# Side-chain replacements in a nanobody directed at a MOSC domain-containing protein

The nanobody covers a largely helical surface, bordered by loops and strand residues, on a MOSC domain-containing protein from *Rodentolepis nana*. All structures and changes in binding described here are computed, not measured.

Target: MELSEEIPITIQYKFVTGNYIANILNLDVPLCQLPSRGTLSDGQYFAATTPGQVGFRLFETKGDYIASVINHHFSRNSVTHDPYMQICLAIFKGVPVGSLKSFPRLALIGAQPEEIIHAVDTKLPHLKFVNKGHLGSLICRRHEPYENFEDSYWTLARKLYVDP

Starting nanobody: QVQLVESGGGLVQAGGSLTLSCVASGRTSRLITMGWFRQAPGKEREFVAAILLIIGLTNYADSVKGRFTISRDDAKNTVYLQMNSLKPEETAVYYCAALEFFPKYFGAEFVDYWGQGTQVTVSS

Backbone model:
Amino acid sequence: MELSEEIPITIQYKFVTGNYIANILNLDVPLCQLPSRGTLSDGQYFAATTPGQVGFRLFETKGDYIASVINHHFSRNSVTHDPYMQICLAIFKGVPVGSLKSFPRLALIGAQPEEIIHAVDTKLPHLKFVNKGHLGSLICRRHEPYENFEDSYWTLARKLYVDP
Amino acid sequence: QVQLVESGGGLVQAGGSLTLSCVASGRTSRLITMGWFRQAPGKEREFVAAILLIIGLTNYADSVKGRFTISRDDAKNTVYLQMNSLKPEETAVYYCAALEFFPKYFGAEFVDYWGQGTQVTVSS
């Protein structure tokens, strides 16, 4: 069973230092006071890789940033600690694309459903789309068997939301 | 396409209780989530409570947990907000909200349909 807890090679970025980000933003502050994510004037997106903002990823496109955020939320570690993701996967068998636009890191940049779909389709081959009628397109893992993962999520989801 | 009509607002003393109702009509089959927002004078609309219609899963703002209860009556397409132990700072216009999805974070910008609002005034 394969989990994508690493950043896929399909996401285009380069590593830069906090000093590089500080210089580009024209900020004279300690590194830990830098914004942990945001945009540069040329439209490139950045996000810290370490606490204290010592290192950053500088993403080539908006799609690369979107893909990195979605990849993180669908990682096994993130899902294990996120009841919302667990409910979506257990009940809807996927996460509605419309729900992802409400996530703070995607809402911050005004990510639209079509941008999310494109980023997943082109950059996250371990994820797939399913269509659930009026819910529209949902995102789930392509290769991980849901039975082993879903039984745990389903049991937890029921305890947290139906029979606390 | 969907109409939401609130009722149950009014004047109540601090510590008192009030029940708000919201009746949905029109093309309600696409609704996934219903809930309540409120807007105090000079403030932005803020989330109060929501219910995921398919399974009855509830979500509350931290400020109202333990005092407010959201519930539904599917036969009547109605959602209720029971408000107990009301405080003067909860004086606001309360708006019914409906969404065609289930969000992780409830922001006013993600609401698909709004009611007209009902005034709740909590006197000290």

Numbering is sequential along each chain. Initially, the binder's CDR1 meets target L135, CDR2 lies against I91, F92 and Y161, and CDR3 spans D82, Y84, F92 and the stretch from G98 to P104. Replacements are always in the binder, and the residues they contact belong to the target. Each mutant derives from the baseline, the best design up to that point.

## F102→W and P103→N

In CDR3, F102 rests against Y84 and F92 and forms backbone hydrogen bonds to Y84 and S99, while P103 grazes Y84 and S102. All told, the mutant is predicted to bind much more weakly. It cannot be placed reliably on the target. The larger ring may crowd its site, or the loop may loosen without proline.

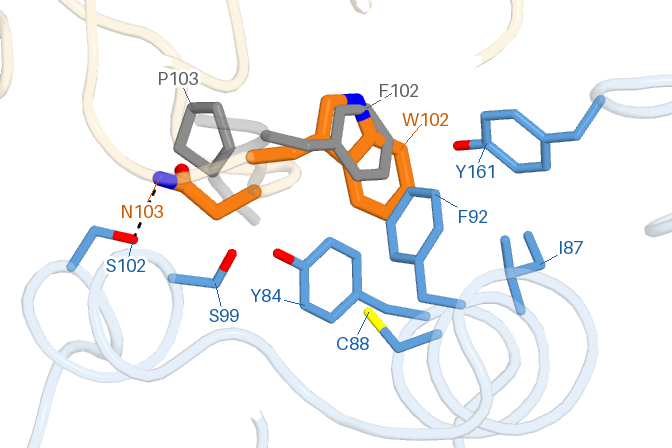
F102→W and P103→N near Y84, F92 and S102, with old side chains gray, new ones orange and target residues blue. Dashes in these pictures mark polar contacts in a single prediction; a bond that most other predictions lack is treated as absent in the text.

## L52→F and F101→K

L52 in CDR2 contacts F92, and F101 in CDR3 lies over G98 and S99. Built from the baseline, this mutant is predicted to be by far the weaker binder. Its position is uncertain, so added bulk at 52 and added charge at 101 both remain possible causes.

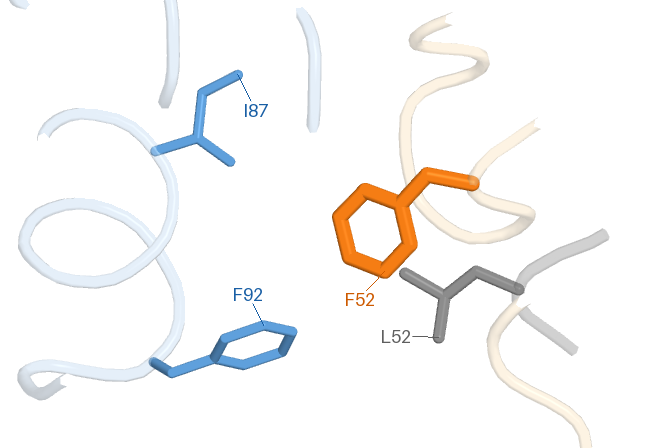
L52→F beside target I87 and F92.

## R30→Y and I55→M

R30 in CDR1 only brushes H134, whereas I55 in CDR2 sits against I91. The mutant falls far short of the baseline in predicted binding. No dependable complex emerges, leaving no contacts to explain the loss.

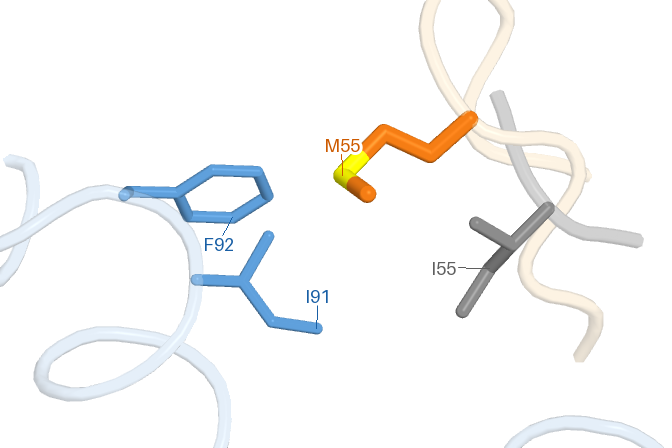
I55→M beside target I91 and F92.

## N59→F

N59 in CDR2 has no persistent partner on the target. Overall, the mutant is predicted to bind much more strongly, and it becomes the baseline. F59 reaches A157 and L160, while binder F102 gains C88 and F101 loses G98. The ring probably buries nonpolar surface that the small, polar asparagine leaves uncovered.

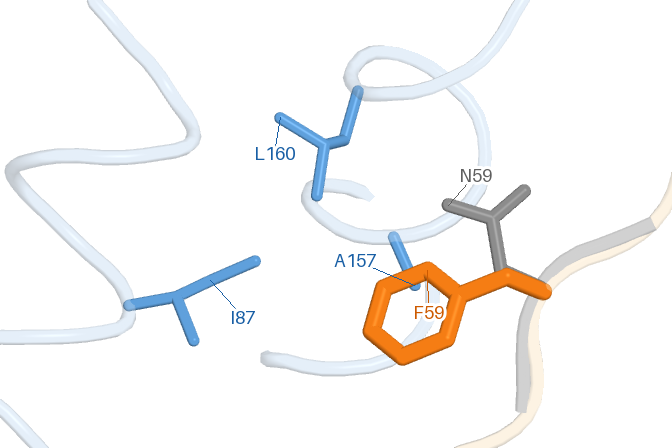
N59→F near target I87, A157 and L160, with the old binder laid onto the new pose.

## I54→Y and I55→V

In CDR2, I54 skims I91 and F92, and I55 now contacts I91 and Y153. Against the baseline, this mutant is the stronger binder in the model, and both replacements carry forward. Y54 spreads across I91, F92, H134 and L135, while V55 keeps I91 but not Y153. The tyrosine's wider reach is a plausible cause, although the replacements are not separated.

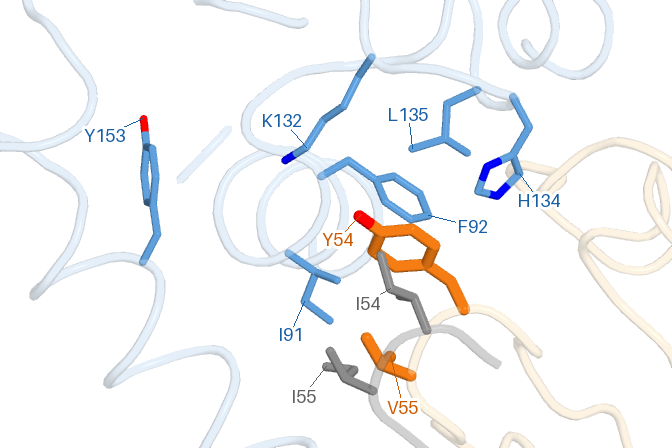
I54→Y and I55→V among target I91, F92, H134, L135 and Y153.

## L57→T and Y105→W

L57 in CDR2 lies against I87 and Y161, and Y105 in CDR3 against P104. In prediction, the mutant greatly underperforms the baseline. Its placement is unresolved. Threonine may cover the hydrophobic patch poorly, or tryptophan may be too large beside P104.

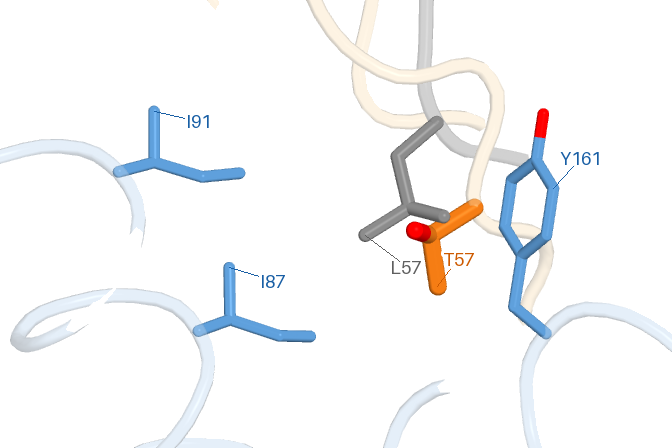
L57→T near target I87, I91 and Y161.

## L57→V and F101→Y

L57 contacts I87 and Y161, and F101 now contacts S99 and K101. Taken together, the replacements are predicted to weaken binding greatly. V57 loses I87 and only grazes I91 and Y161, whereas Y101 keeps its partners and adds G98. Valine may be too short, though a cost from the tyrosine hydroxyl is not excluded.

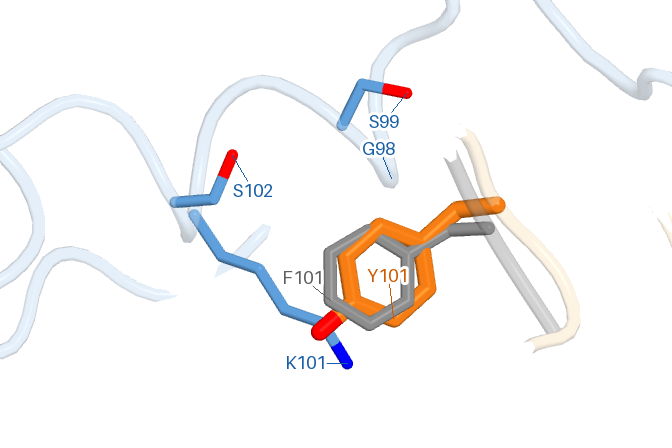
F101→Y beside target G98, S99, K101 and S102.

## I32→R

I32 in CDR1 rests on L135. Derived from the baseline, the mutant is expected to be much the weaker binder. It settles into no reliable orientation. A long, charged side chain probably suits this nonpolar contact poorly.

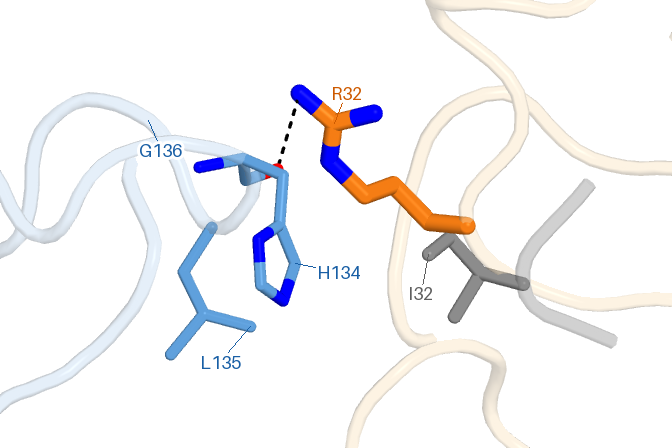
I32→R near target H134, L135 and G136.

## L52→F and G56→P

In CDR2, L52 contacts F92 and G56 lightly touches Y161. Predicted binding lies far below that of the baseline. F52 leaves F92 and merely brushes Y161, P56 meets W154, and binder L57 and F59 both lose I87. The ring's bulk or proline's backbone constraint may displace the loop.

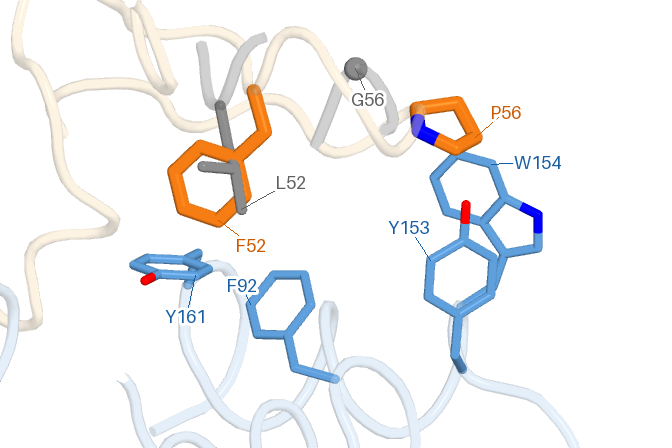
L52→F and G56→P near target F92, W154 and Y161.

## L57→I and F101→Y

The original partners are I87 and Y161 for L57, and S99 and K101 for F101. All told, the mutant is predicted to bind far more weakly. I57 keeps Y161 but exchanges I87 for I91, and Y101 again adds G98. Threonine, valine and isoleucine all branch next to the backbone, which may suit position 57 poorly. However, none is tested alone, and this mutant shares F101→Y with the valine mutant.

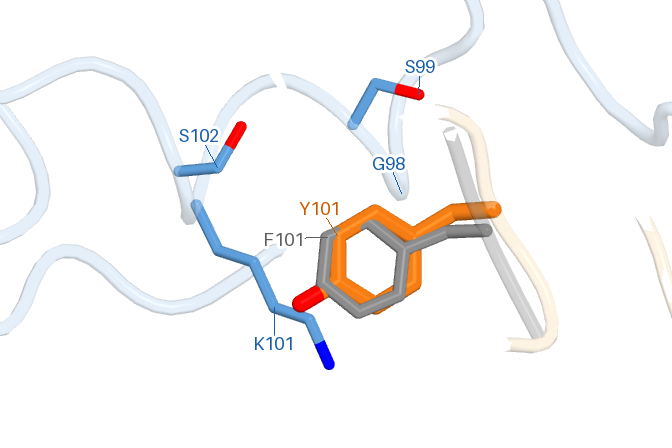
F101→Y beside target G98, S99, K101 and S102.

## F106→W

F106 in CDR3 makes no sustained target contact. Toward the target, the mutant is predicted to be neither appreciably stronger nor weaker, and the baseline stays. W106 also finds no steady partner, consistent with a position outside the interface.

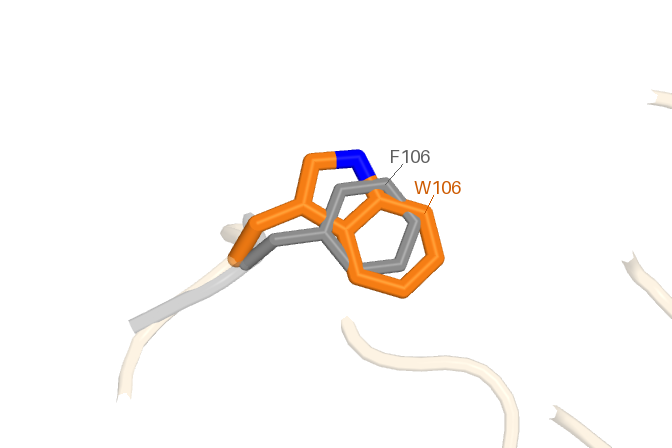
F106→W, with no target residue close enough to be drawn.

## V55→K and F101→S

V55 sits against I91, and F101 against S99 and K101. The mutant underperforms the baseline in the model. K55 keeps I91 and reaches W154, and binder R30 gains H134, but S101 has no lasting contact. Removing the ring probably costs buried surface, and charge beside I91 may add a penalty.

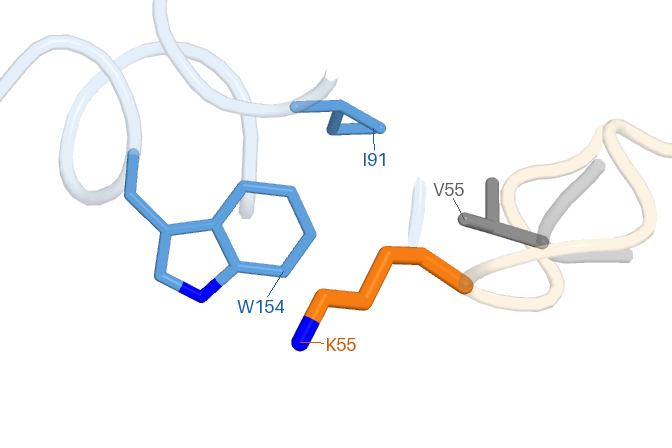
V55→K near target I91 and W154.

## L52→I

L52 leans on F92. On balance, the mutant is predicted to bind more weakly. I52 scarcely reaches F92, although binder L57 gains I91. Since the isomer and both mutants containing F52 fare worse, leucine's shape seems to matter beyond its hydrophobicity.

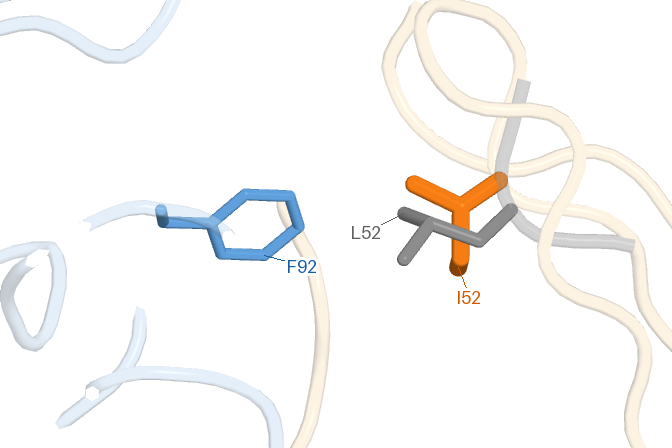
L52→I beside target F92.

## Y54→I and F102→H

Y54 covers I91, F92, H134 and L135. F102 nestles among Y84, I87, C88 and F92, with backbone hydrogen bonds to Y84 and S99. This mutant of the baseline is predicted to be much the weaker binder. I54 retains only a glancing contact with I91, and H102 loses I87, C88 and the bond to S99. Both smaller side chains probably leave hydrophobic surface unfilled.

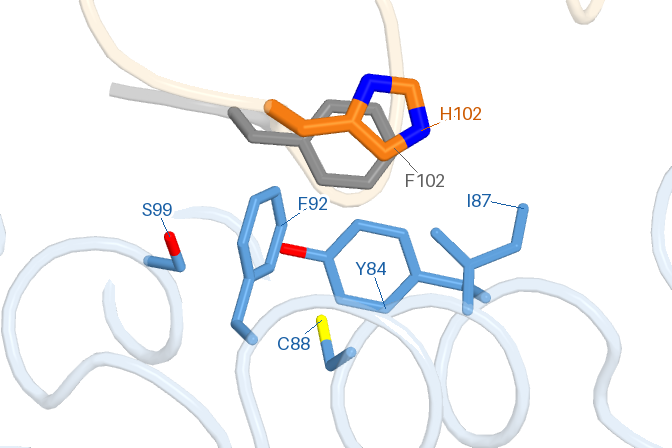
F102→H among target Y84, I87, C88, F92 and S99.

## K104→W

K104 in CDR3 forms a salt bridge with D82, lies along Y84, S102 and F103, and makes a backbone hydrogen bond to S102. In predicted binding, the mutant trails the baseline. W104 preserves the other contacts and adds P104, but the salt bridge is gone. The extra packing apparently does not make up for the lost charge pair.

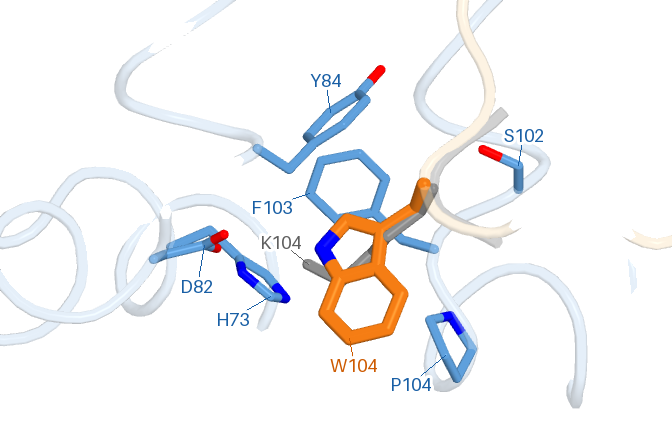
K104→W near target D82, Y84, S102, F103 and P104.

## P103→N

P103 has only light contact with Y84 and S102. Overall, the mutant is predicted to bind much more weakly. As with the earlier mutant containing N103, no trustworthy complex is obtained. Proline probably holds CDR3 in a shape that presents its neighbors to the target, and its removal could alone account for that earlier loss.

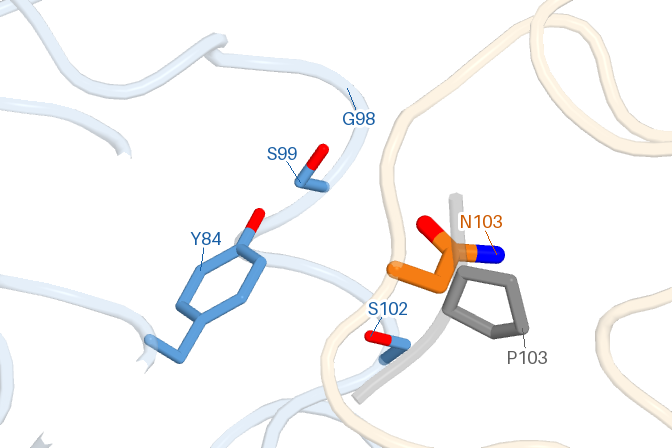
P103→N near target Y84, G98, S99 and S102.

## Y54→F and Y105→A

Y54 contacts I91, F92, H134 and L135, and Y105 contacts P104. Relative to the baseline, the mutant is the weaker binder in the model. F54 keeps only H134, and A105 loses P104 and just brushes S102, while binder F101 regains G98. The hydroxyl may help seat ring 54, but losing the ring at 105 could also explain the decline.

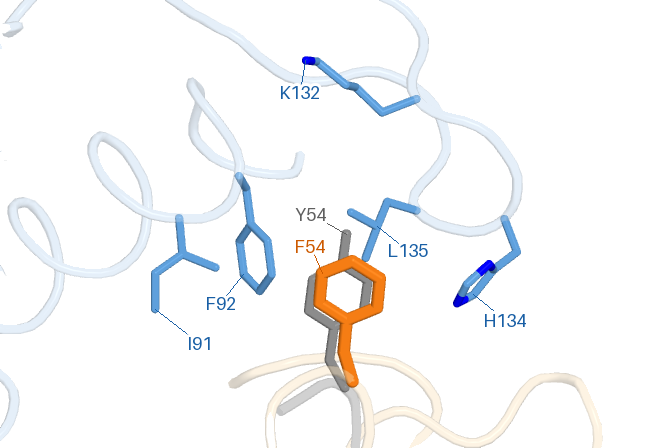
Y54→F among target I91, F92, H134 and L135.

## R30→S and K104→R

R30 now has no steady contact, while K104 pairs with D82 and lies along Y84, S102 and F103. The mutant is predicted to outperform the baseline, and both replacements are kept. S30 likewise lacks a partner. R104 reproduces the lysine's contacts, including the backbone bond to S102, and binder F101 regains G98. Arginine's broader charged group may pair better with D82, but the contacts do not clearly explain the gain or assign it to either replacement.

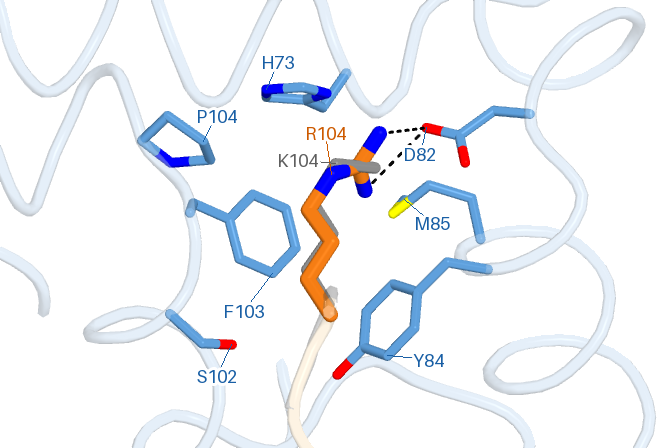
K104→R near target D82, Y84, S102 and F103.

## Final design and target preferences

The best design carries R30→S, I54→Y, I55→V, N59→F and K104→R. It is predicted to bind much more strongly than the starting nanobody, with a confidently modelled interface.

Final nanobody: QVQLVESGGGLVQAGGSLTLSCVASGRTSSLITMGWFRQAPGKEREFVAAILLYVGLTFYADSVKGRFTISRDDAKNTVYLQMNSLKPEETAVYYCAALEFFPRYFGAEFVDYWGQGTQVTVSS

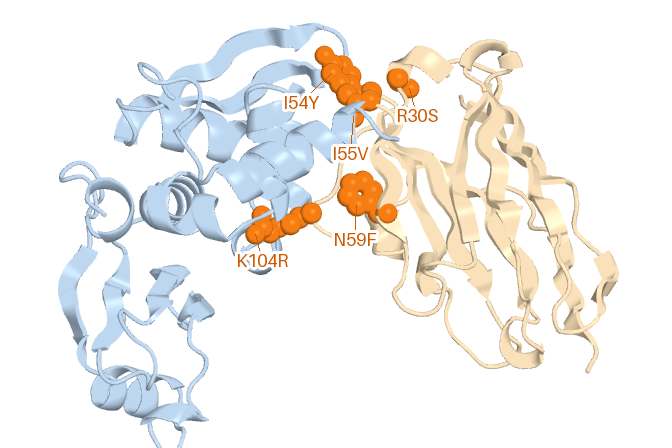
The final complex, with the target pale blue, the binder pale orange and side chains that differ from the start as orange spheres.

The predictions favor close hydrophobic cover of the target's helices by CDR2. Leucine at 52 meets F92, tyrosine at 54 spans I91, F92 and L135, and valine at 55 contacts I91 and Y161. Leucine at 57 meets I87 and L160. Phenylalanine at 59, the one replacement to give a large predicted gain alone, rests on I87 in the final model.

In CDR3, they favor phenylalanine at 101 over G98, S99 and K101, and at 102 among Y84, I87, C88 and F92. Proline is preferred at 103, and a positive side chain at 104 opposite D82. Binder F110 adds a contact with S102, while enlarging F106 offers no evident benefit.

The clearest replacements to avoid are arginine at 32, isoleucine at 52, asparagine at 103 and tryptophan at 104. Departures from L57, F101, F102 and Y105 also accompany weaker predicted binding, although each is seen only alongside another replacement.